# Nanobody mutations against the tRNA(fMet)-specific endonuclease VapC

Bacterial VapC, the target: MKLLIDANVLLDVLQNREPHVQSSSVVWKLCETEKAKGYVSALTFANLVYIMRKELEPKKIKETLDALSLIFEFSDFNVSDLTHAAELEWDDFEDALQSVTAERVHADYIITRNVRDFTKSKVVAFTPSELIARI

Starting nanobody, numbered sequentially: EVQLVESGGGLVQPGGSLTLSCAASGSISLILSMAWYRQAPGKKRELVAEINLFGSTKYMDSVKGRFTISRDNAKNSVYLQMNSLRAEDTAVYYCAARVLSPDDLLGDHWGQGTLVTVSS

This is the structural model for those sequences.
């Protein structure tokens, strides 16, 4: 089972955000134990770095990202992905880019708290709780 | 191999103050959150206060305005400033942390506890 993990699911765990942290942590553990293959886009990676810089020094950020790479596969993107996402003309370009990335890595699902933002996505989106209920 | 060590517990009179400290050591990539729990005799362990990596805090209702949680990410440490102590605050206080480590990845860790007694 291949999952594209949206930033808000990762941030639920990283920031310990109630009430979502419980279900998002289950998805995290599925990826950590290799019961699911978790992909994280390069866009999400950059956003995580931006958020962590508010509290962490660069060395600690690198150590954290190295540890995350043992759990998740970071997926790059190229100009073609950016062009494809722009051609979709979604209101939220970042969400369009996540959808394009999910297609390219052949993800079964996008995992996000904002499933309504992905109603136009070819890859079906679920919340962490919805994924847990189906497995 | 991740270890949490509490300090600062003791005997104090009602209305008094204490500061609890907890230091994390071992193979640590990131501490996602740190928290204080307490357990009084015959009662369930309950969350007292929690602070995430980014400084957002959560408190149980009965300690709001009296207790302040803070953390020092450079020292991997969390503190609980307890003011206006009451007899009902008497408990063993436990440090807890959610830690990302290179060896065990994401996990929950607990200290051994420190006793706080509020008594005349």
């Amino acid at each position: 089972m291949k999952l594209l993990i949206d930033a808000n699911v990762l941030l639920d765990v990283l920031q310990n955000r109630e009430p979502h942290v419980q279900s998002s942590s289950v998805v995290w553990k599925l990826c950590e134990t290799e019961k699911a293959k978790g992909y994280v886009s390069a866009l999400t990676f950059a956003n995580l770095v931006y958020i962590m810089r508010k509290e962490l020094e660069p060395k600690k950020i690198k150590e954290t990202l190295d540890a995350l790479s043992l759990i998740f596969e970071f997926s790059d993107f190229n100009v073609s992905d950016l062009t494809h996402a722009a051609e979709l003309e979604w209101d939220d370009f970042e969400d369009a880019l996540q959808s394009v990335t999910a297609e390219r890595v052949h993800a079964d699902y996008i995992i996000t708290r904002n499933v309504r933002d992905f109603t136009k996505s070819k890859v079906v989106a679920f919340t962490p709780s919805e994924l847990i209920a189906r497995i | 191999e991740v270890q949490l060590v509490e300090s600062g517990g003791g005997l104090v009179q009602p209305g008094g103050s204490l500061t609890l400290s907890c230091a994390a050591s071992g193979s640590i990539s990131l501490i996602l959150s740190m928290a204080w729990y307490r357990q009084a005799p015959g009662k369930k362990r309950e969350l007292v206060a929690e602070i995430n990596l980014f400084g957002s805090t959560k408190y149980m209702d009965s300690v709001k305005g009296r207790f302040t949680i803070s953390r020092d990410n450079a020292k991997n440490s969390v503190y609980l400033q307890m003011n206006s102590l009451r007899a009902e605050d008497t408990a063993v206080y436990y440090c807890a942390a959610r830690v990302l480590s290179p060896d065990d990845l994401l996990g929950d860790h607990w200290g051994q506890g420190t006793l706080v007694t509020v008594s005349s």

All structures and outcomes are computed predictions, with no experimental confirmation.

## CDR1 and CDR2

Trial 1 combines nanobody mutations Leu32→Met and Phe54→Ile. In the starting design, the initial reference, Leu32 rests against target Val13 and Leu14, and Phe54 against target Gln15, Ile51, Met52 and Glu55. If both are introduced, the predicted verdict is impaired binding. No reliable binding mode emerges, so the cause is unclear.

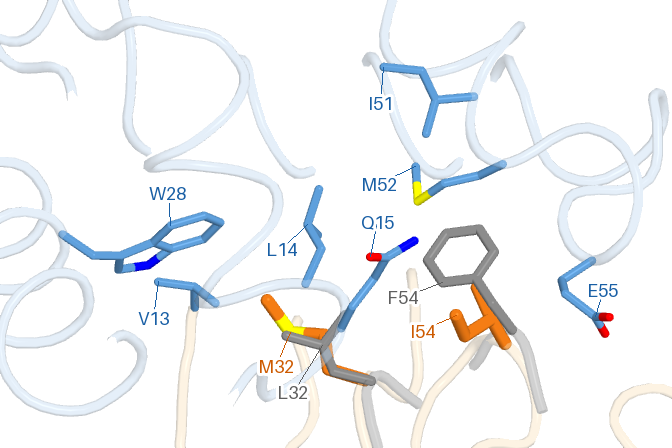
Leu32→Met and Phe54→Ile (old side chains gray, new orange) with target Val13, Leu14 and Met52 (blue). The close-ups each come from a single predicted structure, whose polar contacts are dashed; the text follows the consensus of the predictions, so the two can differ.

Trial 2 makes Ser33→Ile and Leu53→Tyr. Ser33 grazes target Asn16, while Leu53 contacts target Leu56. The variant is expected to bind about as well as the reference, which stands. Ile33 meets Asn16 more fully, and Tyr53 retains Leu56. Ser29 gains a backbone hydrogen bond to target Lys60, perhaps offsetting those Leu106 loses to target Lys29 and Glu32.

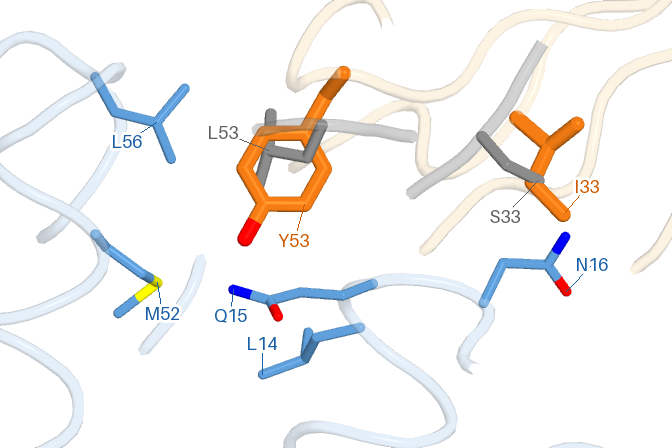
Ser33→Ile and Leu53→Tyr with target Asn16 and Leu56.

## The CDR3 leucines and the other loops

Trial 3 pairs Leu105→Ile with Leu106→Gly. Leu105 lies against target Glu32, Leu70 and Ile71; Leu106 covers target Trp28. Against the reference, the computed outcome is strongly negative. The complex is uncertain, but shifting one side chain's branch and deleting its neighbor plausibly spoils hydrophobic packing.

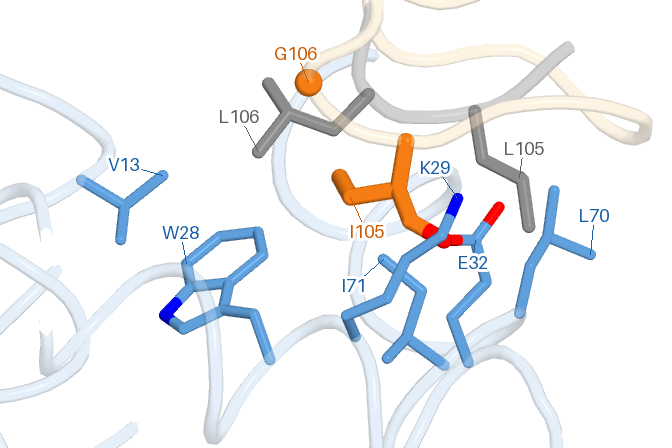
Leu105→Ile and Leu106→Gly with target Trp28, Leu70 and Ile71.

Trial 4 introduces Ser29→Asp and Ser33→Phe. The Ser29 backbone hydrogen-bonds to target Thr64, and Ser33 brushes target Asn16. The model indicates a weaker interface. It cannot place the nanobody reliably; added charge or added bulk could be responsible.

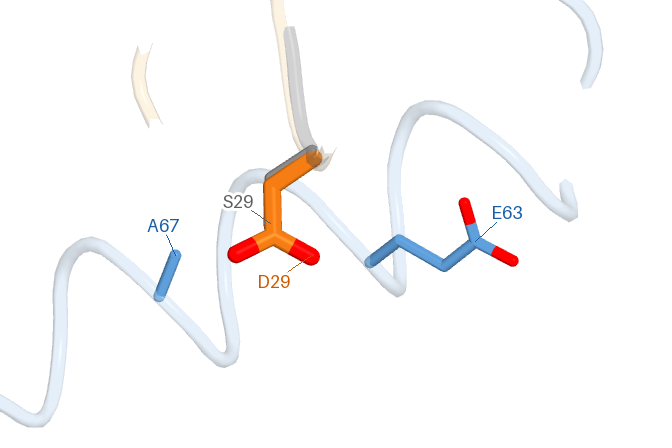
Ser29→Asp, overlaid on the reference pose, with target Glu63 and Ala67.

Trial 5 makes Leu32→Val and Leu106→His. The first leucine touches target Val13 and Leu14, the second target Trp28. With these mutations, VapC is expected to find the nanobody a looser partner. No dependable pose results, although shorter valine and more polar histidine might each cover these nonpolar surfaces less well.

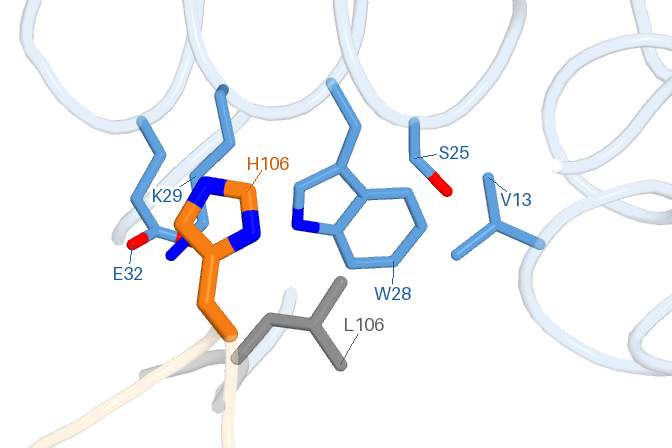
Leu106→His, overlaid on the reference pose, with target Trp28.

Trial 6 combines Leu30→Arg, at a contact with target Leu56 and Thr64, and Leu106→Pro, beside target Trp28. The predicted verdict is strong destabilization of binding. The new contacts are unresolved. Arginine may bring charge into a nonpolar contact, while proline restricts the backbone and removes its amide hydrogen.

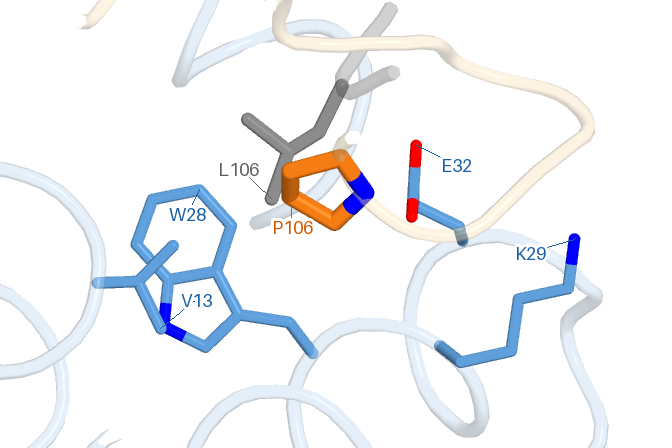
Leu106→Pro with target Trp28, Lys29 and Glu32.

Trial 7 makes Ser29→Arg and Leu30→His, replacing two neighbors of target Thr64, the second also touching target Leu56. If both are introduced, severe impairment is predicted. The pose is uncertain, but larger polar groups may fit this surface poorly.

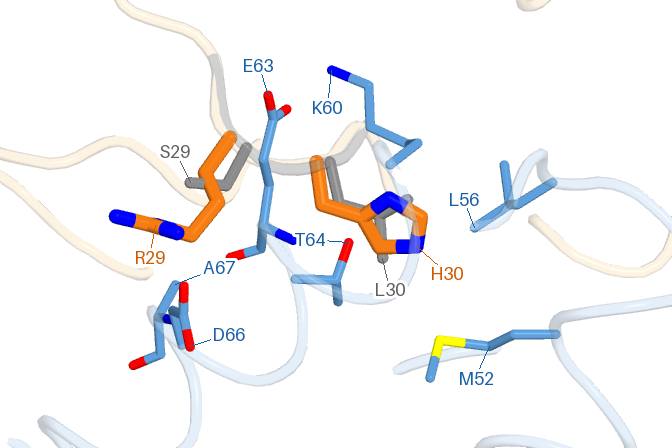
Ser29→Arg and Leu30→His, overlaid on the reference pose, with target Leu56 and Thr64.

Trial 8 pairs Ile28→Phe with Leu105→Asn. Ile28 skims target Lys60, whereas Leu105 engages target Glu32, Leu70 and Ile71. The variant is expected to be far less able to bind. No trustworthy complex emerges; as in trial 3, losing leucine's fit at position 105 is a plausible cause.

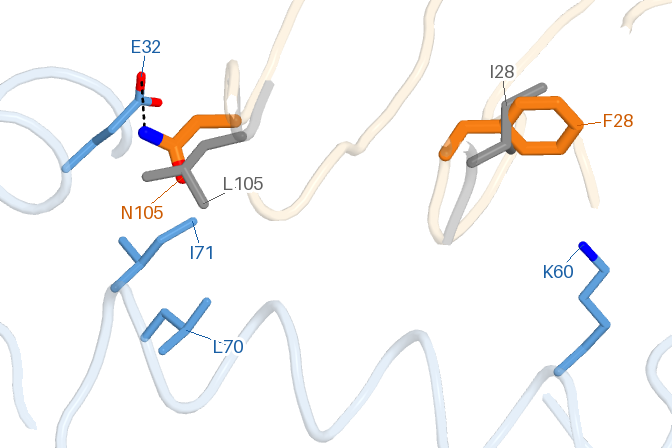
Ile28→Phe and Leu105→Asn with target Lys60, Leu70 and Ile71.

Trial 9 introduces Lys58→Arg, at a marginal contact with target Glu18, and Leu106→Tyr, against target Trp28. Compared with the reference, the computed outcome is negative. The geometry is unsettled, but a rigid ring may fit less well than leucine.

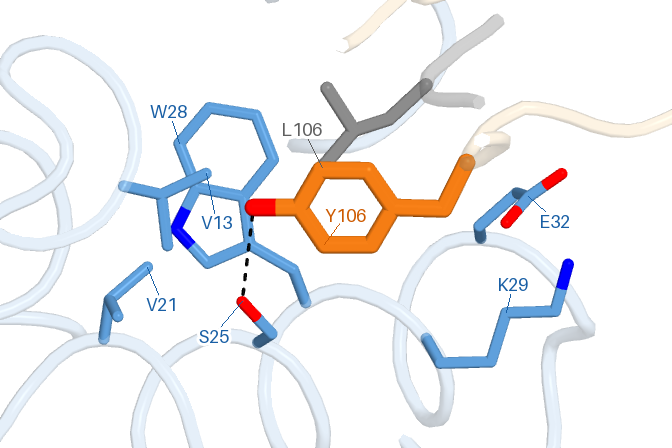
Leu106→Tyr with target Val21, Ser25 and Trp28.

Trial 10 makes Leu30→Ile and Asp104→Asn. Leu30 sits against target Leu56 and Thr64; Asp104 only just reaches target Glu32. The modelled interface weakens. Ile30 contacts target Lys60 instead, Asn104 stays peripheral, and Leu106 gains target Val13. The lost packing suggests that shape matters at position 30, beyond hydrophobicity.

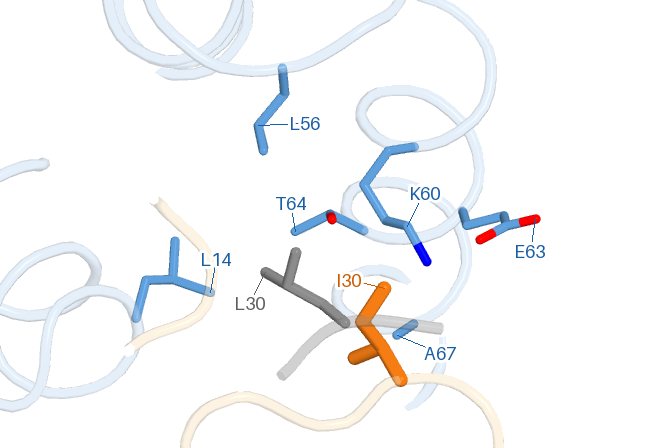
Leu30→Ile with target Leu56, Lys60 and Thr64.

## CDR2 and its flanking loops

Trial 11 combines Glu50→Thr and Leu106→Tyr. Glu50 hydrogen-bonds to target Asn16, and Leu106 meets target Trp28. VapC is predicted to find this variant a looser partner, so the starting design remains the reference. No pose is convincing, though the tyrosine shared with trial 9 is a likely contributor.

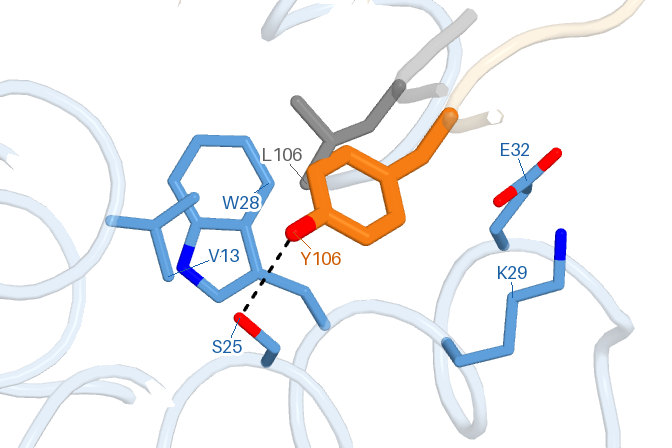
Leu106→Tyr with target Val13, Trp28 and Glu32.

Trial 12 pairs Phe54→Ile with Pro102→Leu. Phe54 contacts target Gln15, Ile51, Met52 and Glu55, while Pro102 grazes target Leu70. The predicted verdict is stabilized binding, and this variant becomes the reference. Ile54 retains Gln15 and Glu55, and Leu102 reaches target Asp66 and Ala67. Ser29 gains target Glu63, Leu53 trades target Leu56 for Glu55, and Leu30 loses target Thr64. Leucine's added packing against a helix may explain the gain, although neither mutation is tested alone.

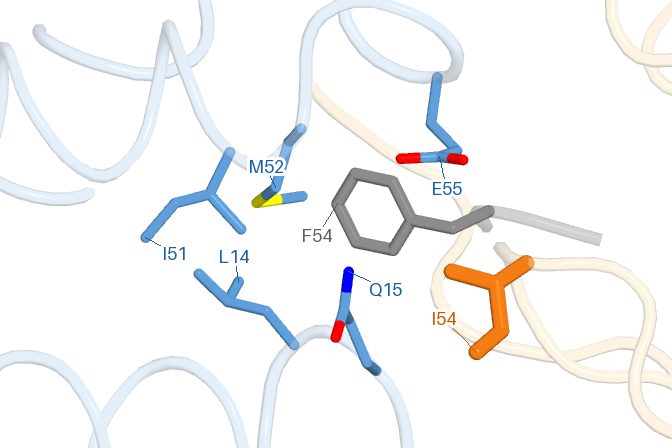
Phe54→Ile with target Gln15, Ile51, Met52 and Glu55.

Trial 13 adds Glu50→Thr and Leu53→Phe. In this reference, Glu50 only brushes target Asn16, and Leu53 leans on target Glu55. With both introduced, improved binding is predicted, and both are carried forward. Thr50 remains marginal, but Phe53 spans target Leu14, Met52 and Leu56, while Leu30 again engages target Leu56 and Thr64. The larger ring probably fills this hydrophobic patch better; tyrosine, in trial 2's different background, reaches only Leu56.

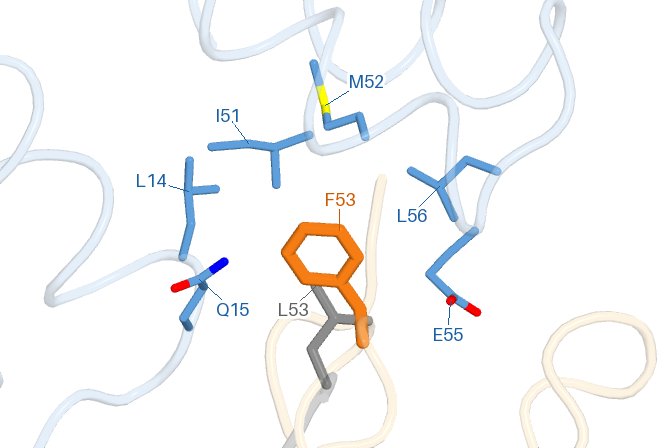
Leu53→Phe with target Leu14, Met52 and Leu56.

## Around target Gln15 and Asn16

Trial 14 makes Ser33→Thr and Val99→Thr. Ser33 now rests against target Asn16; Val99 has no consistent target contact. The variant is expected to bind better and becomes the reference. Thr33 keeps Asn16, Thr99 still lacks a steady partner, and Leu30 adds target Lys60. These contacts do not clearly explain the gain.

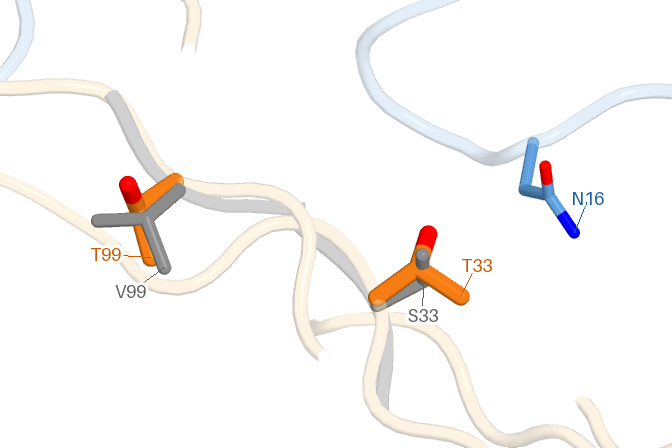
Ser33→Thr and Val99→Thr with target Asn16.

Trial 15 applies the reversions Thr50→Glu and Ile54→Phe. Thr50 skims target Asn16, and Ile54 touches target Gln15 and Glu55. The computed outcome is negative, so the reference stands. Glu50 recovers its hydrogen bond and Phe54 adds target Ile51, but Phe53 loses target Leu14 and Met52, and Asn52 loses packing against target Gln15. Adjacent phenylalanines may compete for space.

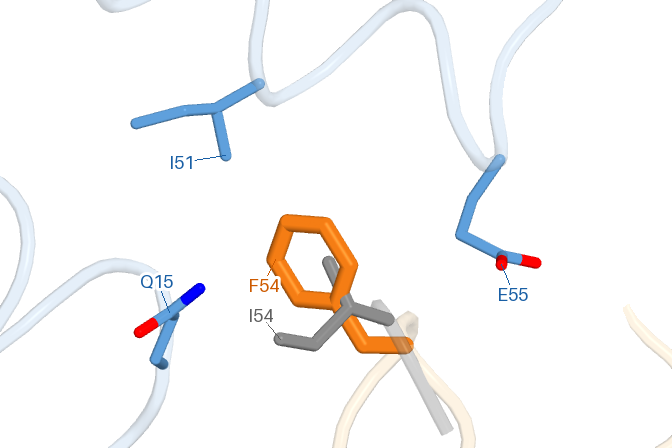
Ile54→Phe with target Gln15, Ile51 and Glu55.

## The whole interface

The best design comes from trial 14, carries Ser33→Thr, Glu50→Thr, Leu53→Phe, Phe54→Ile, Val99→Thr and Pro102→Leu, and is predicted to bind far better than the start.

Final nanobody: EVQLVESGGGLVQPGGSLTLSCAASGSISLILTMAWYRQAPGKKRELVATINFIGSTKYMDSVKGRFTISRDNAKNSVYLQMNSLRAEDTAVYYCAARTLSLDDLLGDHWGQGTLVTVSS

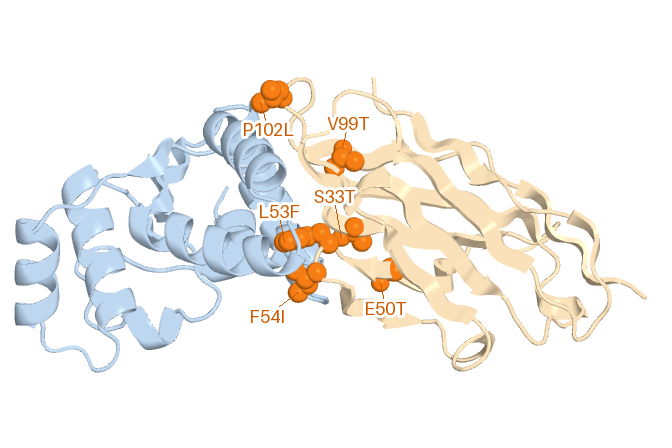
The final complex, with VapC pale blue, the nanobody pale orange and mutated side chains as orange spheres.

The predictions favor hydrophobic coverage of VapC's helices by all three loops. Nanobody leucines carry much of it: Leu30 on target Leu56 and Thr64, Leu32 on target Val13 and Leu14, Leu100 and Leu106 on target Trp28, Leu102 on target Ala67, and Leu105 on target Leu70 and Ile71. In CDR2, they favor aromatic Phe53 beside the smaller Ile54. Polar Ser29, Asn52 and Arg98 supply hydrogen bonds, and compact Thr33 meets target Asn16, whereas Glu50's hydrogen bond appears dispensable.

Because every mutation is paired, individual preferences remain inferences. Within that limit, the predictions disfavor phenylalanines at both 53 and 54, and replacement of the nanobody's leucines at 30, 32, 105 and 106, even with similar hydrophobic residues.